Side-chain changes in a nanobody modelled against KhpA

The target is the RNA-binding protein KhpA.

Target sequence: MKQLLETIAKSLVDCPDEVQVSEVTGEQSIILELKVAPEDMGKVIGKQGRIAKAIRTVIKAAAVKENKRVVVEII

Starting nanobody, numbered sequentially rather than by an antibody scheme: EVQLVESGGGLVQPGRSLTLSCAASGFTISNAILGWYRQAPGKQRELVAAIIGEYAGYADSVKGRFTISRDNAKNSIYLQMNSLRPEDTALYYCAAFSSKSDPDYWGQGTQVTVSS

Modelled complex:
Amino acid sequence: MKQLLETIAKSLVDCPDEVQVSEVTGEQSIILELKVAPEDMGKVIGKQGRIAKAIRTVIKAAAVKENKRVVVEII
Amino acid sequence: EVQLVESGGGLVQPGRSLTLSCAASGFTISNAILGWYRQAPGKQRELVAAIIGEYAGYADSVKGRFTISRDNAKNSIYLQMNSLRPEDTALYYCAAFSSKSDPDYWGQGTQVTVSS
Repeated sequence: MKQLLETIAKSLVDCPDEVQVSEVTGEQSIILELKVAPEDMGKVIGKQGRIAKAIRTVIKAAAVKENKRVVVEII
Repeated sequence: EVQLVESGGGLVQPGRSLTLSCAASGFTISNAILGWYRQAPGKQRELVAAIIGEYAGYADSVKGRFTISRDNAKNSIYLQMNSLRPEDTALYYCAAFSSKSDPDYWGQGTQVTVSS
């Protein structure tokens, strides 16, 4: 899931080398924190948050296949 | 020029199936985030399904009934809708999000009506 999120984010941004995904283990879920260059934030969030929602939807489905709960936070 | 063209909508009875198609031109879908959205009368447009690479995700309201897929050779995506319900009645839009795109890459929509 971490590598998948990295791959998705790198395909969306102008500065793929600034893409960082950190994994933080919560009580009942894994938190993936996506950091991008400030100028790329709009490209991963999208108008009205629609890109971010699509990303979260796909990552959540992938996590279910592995019997895990994952939350994506974009920072 | 980017274009997305939906087809396959129609009037069907509850419990039946439909397959929507979306043909893309002006870009290659293989690395794009692709999705199906729908808008019922008087409601806001909502995400139904999204696909990135080989990974697909679904809204809770359609999980287990709808399947998104893609065919890179035809540069197209599909939405298989099974066990249709009246609440699935909506205008269905194909959308593509690339590294430079805002969700302004939308098709014109295809109407799905589920009624007795």

Every structure and outcome here reflects how a prediction model sees the interface, and none comes from an experiment.

The first variant carries p.Ala50Tyr in the binder's CDR2, where alanine rests against target Ala54. It is predicted to bind more weakly than the starting design, which remains the template, meaning the best design so far. No reliable pose emerges, possibly because the ring needs more room than this helix surface allows.

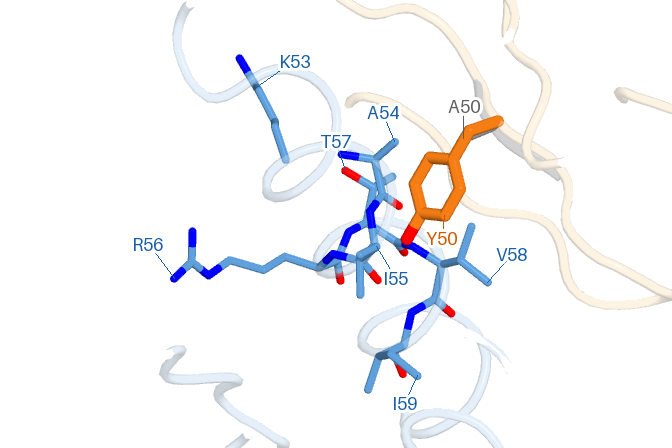
The p.Ala50Tyr variant is laid onto the template's pose near target Lys53, Ala54 and Thr57, with the old side chain gray, the new one orange and target residues blue. The close-ups each come from a single predicted structure, whose polar contacts are dashed; the text counts only contacts that most of the models share.

The next variant combines p.Asn31Ser, p.Ile33Tyr, p.Gly57Leu and p.Phe97Ile. Binder Ile33 contacts target Leu12 and Phe97 contacts target Ile51, while Asn31 grazes target Ser11 and Gly57 skims target Thr57, Val58 and Ala61. The combination is predicted to bind more weakly and is dropped. Its placement is uncertain, and no single change can be blamed.

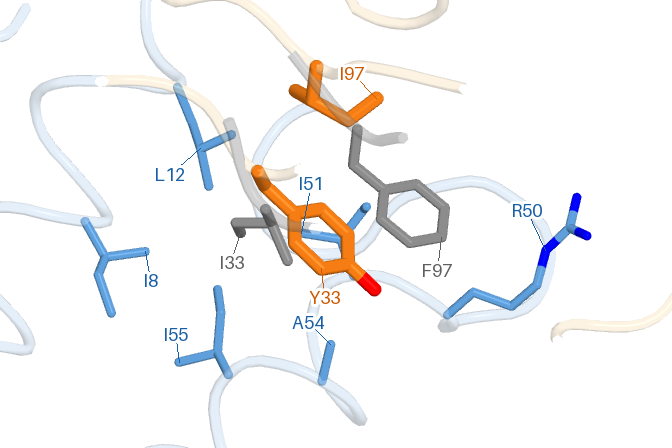
Changes p.Ile33Tyr and p.Phe97Ile appear with target Ile8, Leu12 and Ile51.

In CDR2, p.Tyr55Val replaces a ring that lies against target Leu4 and Ala62. This variant is predicted to bind more weakly, so tyrosine stays. The pose is unresolved, but valine may be too short to reach those nonpolar residues.

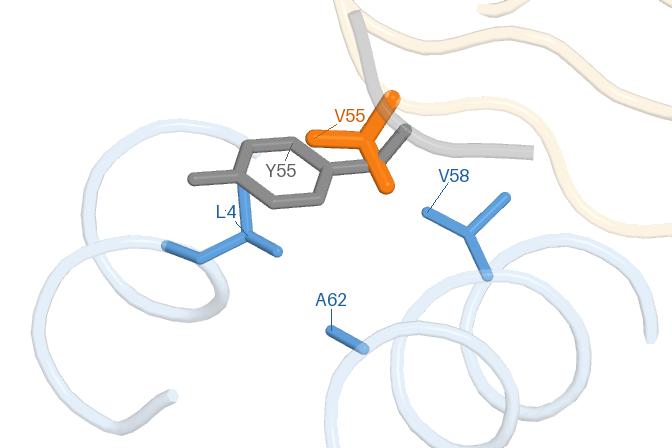
Change p.Tyr55Val appears with target Leu4, Val58 and Ala62.

Another variant joins p.Gly57Ile, p.Tyr58Ser, p.Ser99Val and p.Asp102Tyr. Binder Gly57 and Tyr58 both brush target Thr57; in CDR3, Ser99 meets target Leu12 and Asp102 meets target Lys47. Predicted to bind more weakly, it is set aside. It yields no dependable pose, and the effects cannot be separated.

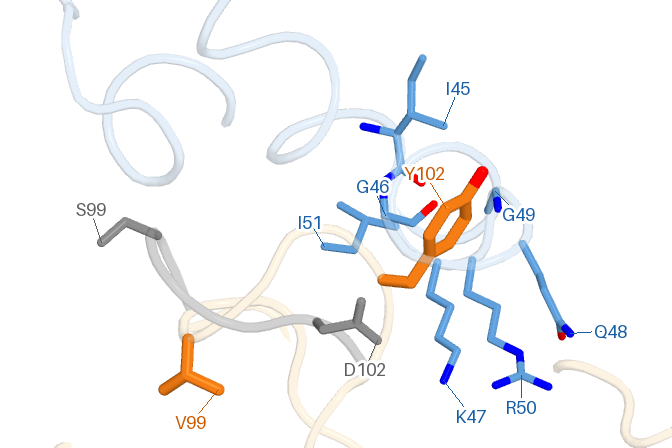
Changes p.Ser99Val and p.Asp102Tyr are overlaid on the template's pose near target Lys47, Arg50 and Ile51.

The single change p.Gly57Arg alters the glycine lying close to target Thr57, Val58 and Ala61. The nanobody is predicted to bind more weakly, and glycine is retained. No clear pose results. Crowding against the helix is plausible and would also fit the combinations carrying leucine or isoleucine here.

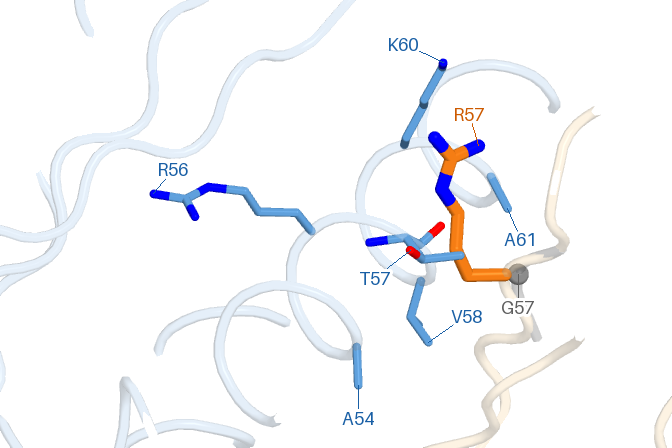
Change p.Gly57Arg is overlaid on the template's pose near target Thr57, Val58 and Ala61.

In CDR3, p.Asp104Tyr replaces an aspartate in marginal contact with target Lys47. Predicted binding is about the same, and the template stands. The tyrosine reaches target Ile51, but this contact apparently brings no net benefit.

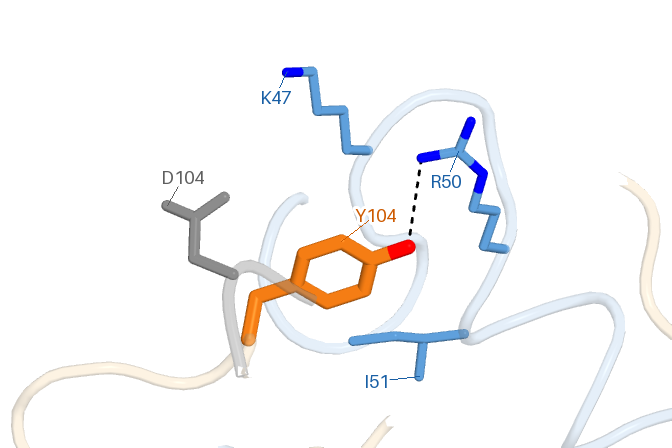
Change p.Asp104Tyr appears with target Lys47, Arg50 and Ile51, with the old binder laid onto the new pose.

With p.Ser99His, a ring replaces the serine beside target Leu12. This variant is predicted to bind about as tightly as the template and is not adopted. Histidine contacts target Leu12 and Val13, suggesting that there is room here but little reward for filling it.

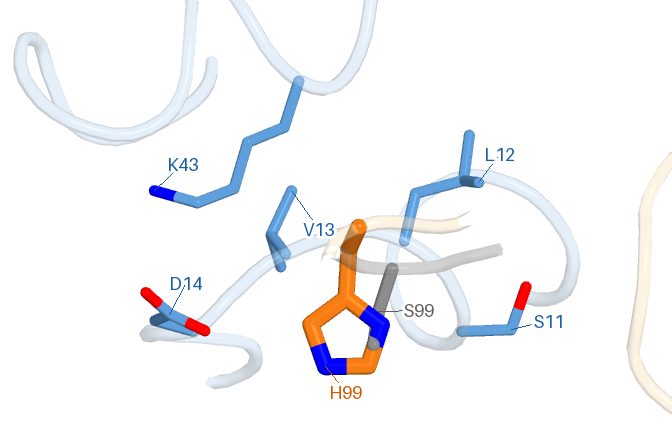
Change p.Ser99His appears with target Leu12, Val13 and Lys43.

In CDR1, p.Ile33Val shortens the side chain touching target Leu12 by one carbon. The variant is predicted to bind far more tightly and becomes the template. The pose shifts, and Val33 touches both target Leu12 and Ile51. Binder Ile52 gains target Ala54 and Ile55, and Tyr55 gains target Ile8. Framework Arg45 no longer sits near the like-charged target Arg50, while Ser99 leaves target Leu12. The smaller side chain probably lets the nonpolar surfaces settle together more closely, with less charge repulsion.

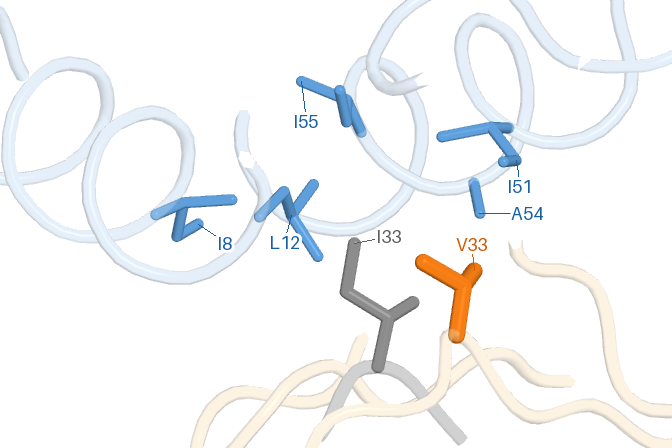
Change p.Ile33Val appears with target Ile8, Leu12, Ile51 and Ile55.

Changes p.Ala32Leu, p.Phe97Leu, p.Ser98Asp and p.Ser99Ala come together. Binder Ala32 has no stable contact, Phe97 lies against target Arg50 and Ile51, Ser98 grazes target Lys43 and Ile51, and Ser99 now meets target Lys43. Predicted binding is essentially unchanged, so none is kept. Leu97 preserves the phenylalanine's contacts, Ala99 adds target Leu12, and Leu32 and Asp98 make little or no contact. Binder Tyr37 reaches target Arg50 and Asp102 forms a salt bridge with target Lys47. However, Tyr55 loses target Ile8 and Lys100 loses its backbone hydrogen bond to target Gly42, so gains and losses may cancel.

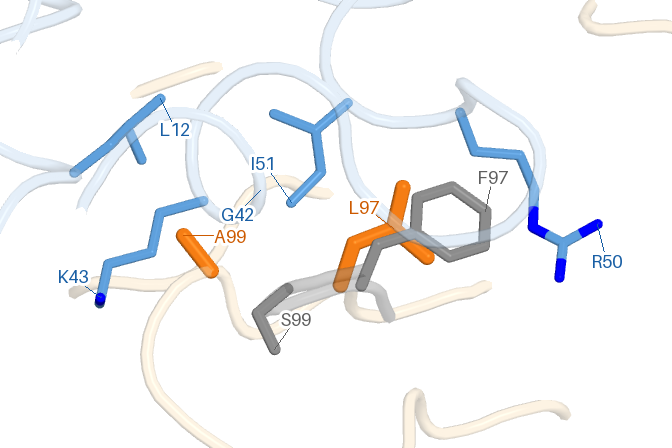
Changes p.Ser99Ala and p.Phe97Leu appear with target Leu12, Lys43, Arg50 and Ile51.

A related variant carries p.Gly53Ile, p.Phe97Leu, p.Ser99Ala and p.Asp102Gly. Binder Gly53 has no stable contact, Asp102 only brushes target Lys47, and Phe97 and Ser99 start with the partners just described. It is predicted to bind more tightly, and all four changes enter the template. Ile53 lies against target Ile8 and Ser11, the Gly102 backbone hydrogen-bonds to target Lys47, and Leu97 and Ala99 repeat their contacts from the previous variant. Binder Lys100 trades target Gly42 and Gly46 for a salt bridge with target Asp14. Added nonpolar contact at 53 and backbone freedom at 102 are plausible contributors, although neither is isolated.

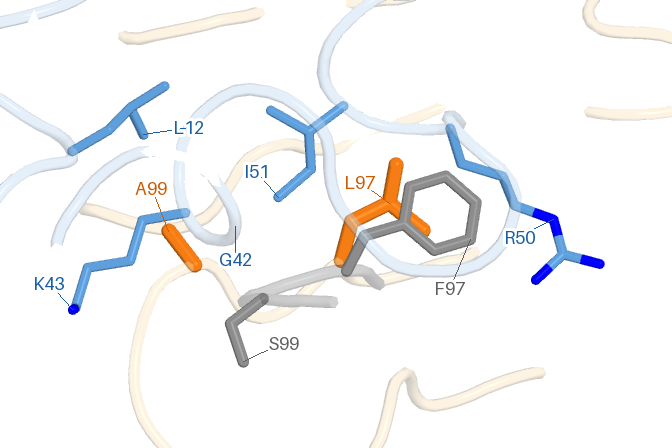
Target Leu12, Lys43, Arg50 and Ile51 are drawn around p.Ser99Ala and p.Phe97Leu.

In CDR2, p.Ala56Pro alters a residue lightly touching target Val58 and Ala61. The prediction is for similar binding, and alanine stays. Proline keeps the same faint contacts, suggesting that the loop tolerates its rigidity.

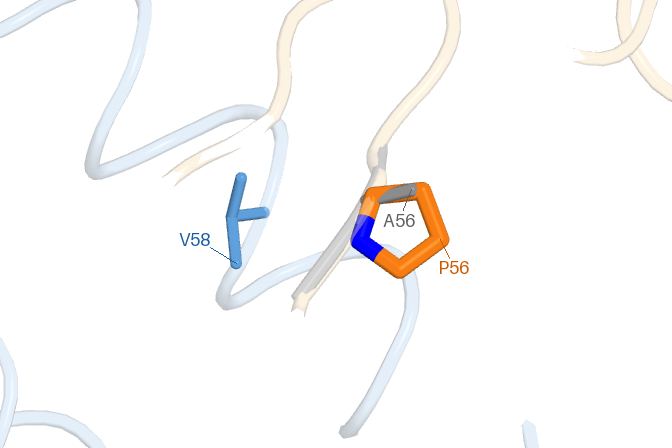
Change p.Ala56Pro appears with target Val58.

The next set is p.Tyr55Leu, p.Ala56Phe, p.Ala99Thr and p.Asp104Glu. Binder Tyr55 covers target Leu4 and Ile8, Ala56 grazes target Val58 and Ala61, Ala99 meets target Leu12 and Lys43, and Asp104 now forms a salt bridge with target Arg50. This variant is predicted to bind far more weakly and is discarded. The pose moves and none of the new residues holds a contact, while binder Val33, Ala50 and Ile53 lose target Leu12, Ala54 and Ser11, respectively. Removing the Tyr55 ring may contribute, as p.Tyr55Val suggests, but the other changes could matter as much.

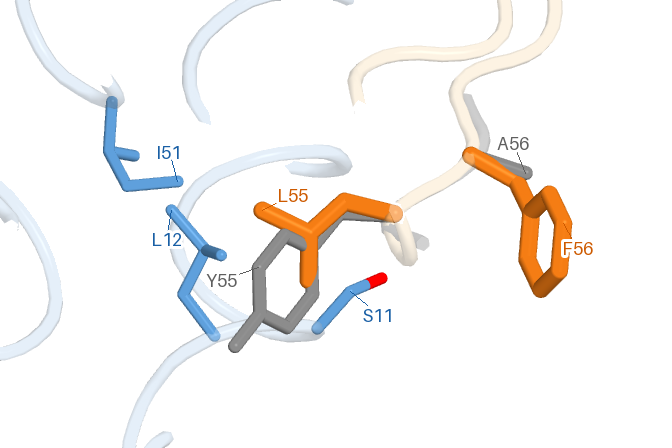
Changes p.Tyr55Leu and p.Ala56Phe appear with target Ser11, Leu12 and Ile51, with the old binder laid onto the new pose.

Change p.Ser101Ala removes a hydroxyl from a CDR3 residue with no lasting target contact. Predicted binding hardly differs, and the template is unchanged. Alanine also finds no partner, so this side chain probably lies outside the interface.

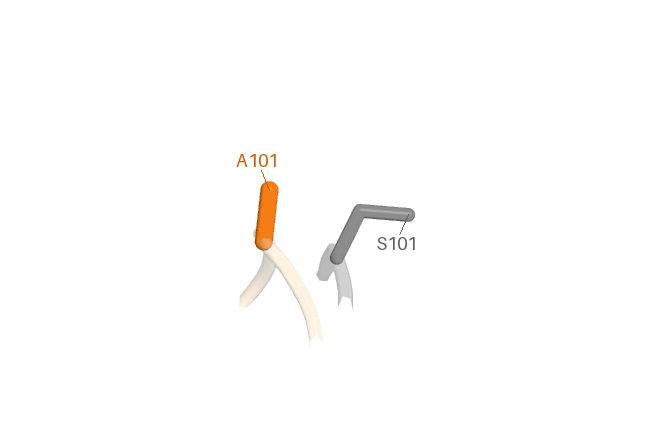
Change p.Ser101Ala is shown with no target residue near enough to draw.

In CDR1, p.Val33Trp replaces the valine against target Leu12. The nanobody is predicted to bind far more weakly, so valine remains. No reliable pose is found. With valine favored over both isoleucine and tryptophan, the space here appears tightly limited.

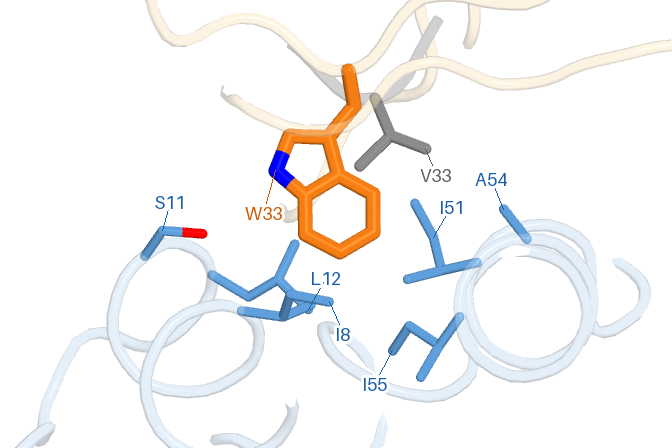
Change p.Val33Trp appears with target Ile8, Leu12, Ile51 and Ile55.

Another combination comprises p.Ala50Val, p.Leu97Pro, p.Ala99Ser and p.Asp104Thr. Binder Ala50 contacts target Ala54, Leu97 contacts target Arg50 and Ile51, Ala99 contacts target Leu12 and Lys43, and Asp104 pairs with target Arg50. It is predicted to bind far more weakly and is not carried forward. Its pose is uncertain. Crowding at 50, a backbone distorted by proline and removal of the charge at 104 are all possible causes.

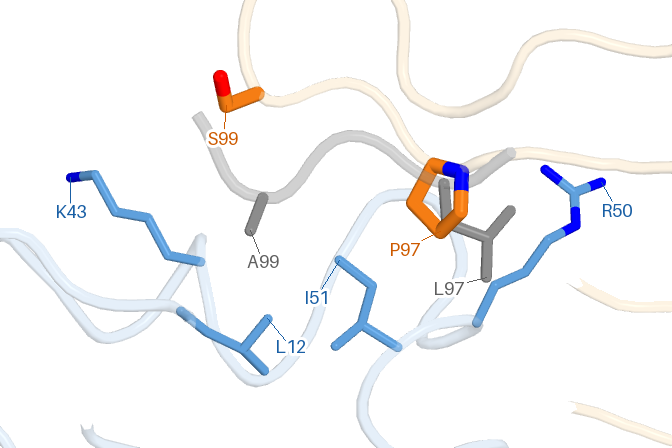
Changes p.Ala99Ser and p.Leu97Pro are overlaid on the template's pose near target Leu12, Lys43, Arg50 and Ile51.

With p.Tyr58Pro, proline replaces a CDR2 residue that just reaches target Thr57. The variant is predicted to bind more weakly, leaving the template as it is. Pro58 grazes target Thr57 and Ala61, but binder Val33 loses target Leu12. Proline may disturb the local backbone enough to loosen packing elsewhere.

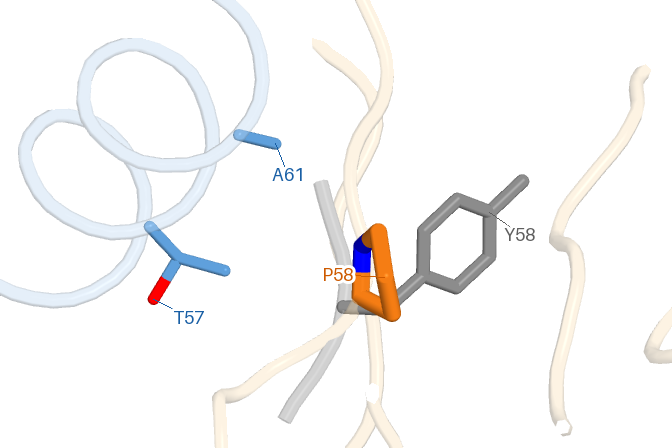
Change p.Tyr58Pro appears with target Thr57 and Ala61.

In CDR3, p.Pro103Lys replaces a proline in slight contact with target Lys47. This variant is predicted to bind more tightly and becomes the template. Lys103 still only brushes target Lys47, while binder Lys100 exchanges its salt bridge with target Asp14 for packing against target Leu12. Removing proline may let the loop resettle, but the contacts at 103 do not explain the gain.

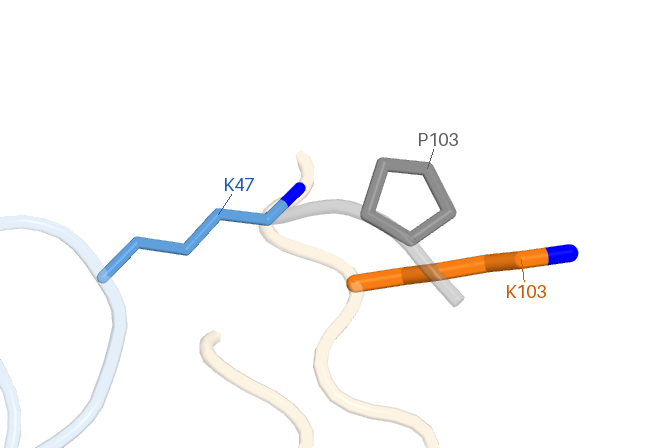
Change p.Pro103Lys appears with target Lys47.

Change p.Lys100Tyr replaces the lysine now lying against target Leu12. The nanobody is predicted to bind more weakly, and lysine is kept. Tyrosine makes no stable contact, and binder Gly102 loses its hydrogen bond to target Lys47. The flexible lysine chain probably suits this loop arrangement better than a rigid ring.

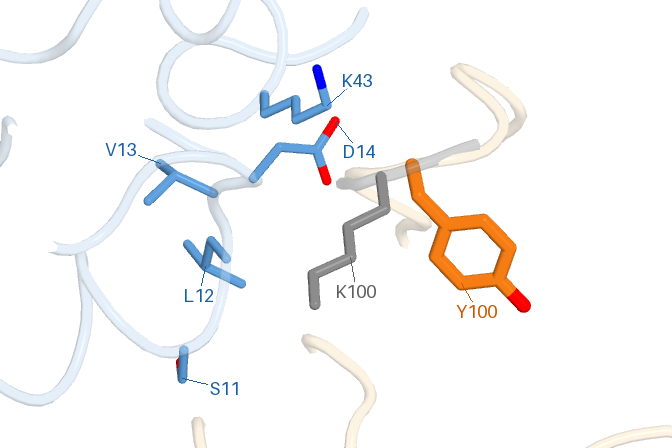
Change p.Lys100Tyr appears with target Leu12, Asp14 and Lys43.

The best design overall carries p.Ile33Val, p.Gly53Ile, p.Phe97Leu, p.Ser99Ala, p.Asp102Gly and p.Pro103Lys. It has a confidently modelled interface and is predicted to bind far more tightly than the starting nanobody.

Final sequence: EVQLVESGGGLVQPGRSLTLSCAASGFTISNAVLGWYRQAPGKQRELVAAIIIEYAGYADSVKGRFTISRDNAKNSIYLQMNSLRPEDTALYYCAALSAKSGKDYWGQGTQVTVSS

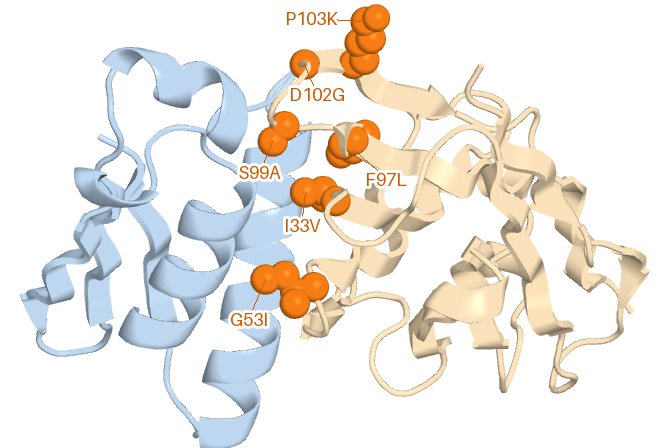
The whole final complex shows the target in pale blue and the binder in pale orange, with side chains that differ from the start as orange spheres.

The predictions favor a binder that fits closely over the nonpolar helical face formed by KhpA Leu4, Ile8, Leu12, Ile51, Ala54, Ile55 and Val58. On the binder, this means small nonpolar residues at 33 and 50, with Val33 giving the largest predicted gain, flanked by aliphatic Ile52 and Ile53 and aromatic Tyr55. Framework Leu47 rests on target Lys53 and Thr57, Trp106 lies against target Arg50, and Asp60 pairs with target Lys60.

In CDR3, the favored arrangement places Leu97 against target Arg50 and Ile51, Ala99 and Lys100 against target Leu12, and the Gly102 backbone against target Lys47, with lysine preferred to proline at 103. Support for binder Ile53, Leu97, Ala99 and Gly102 applies only to the group. The predictions argue against bulky side chains at binder positions 33, 50 and 57, removal of the ring at 55, proline at 58 and tyrosine at 100.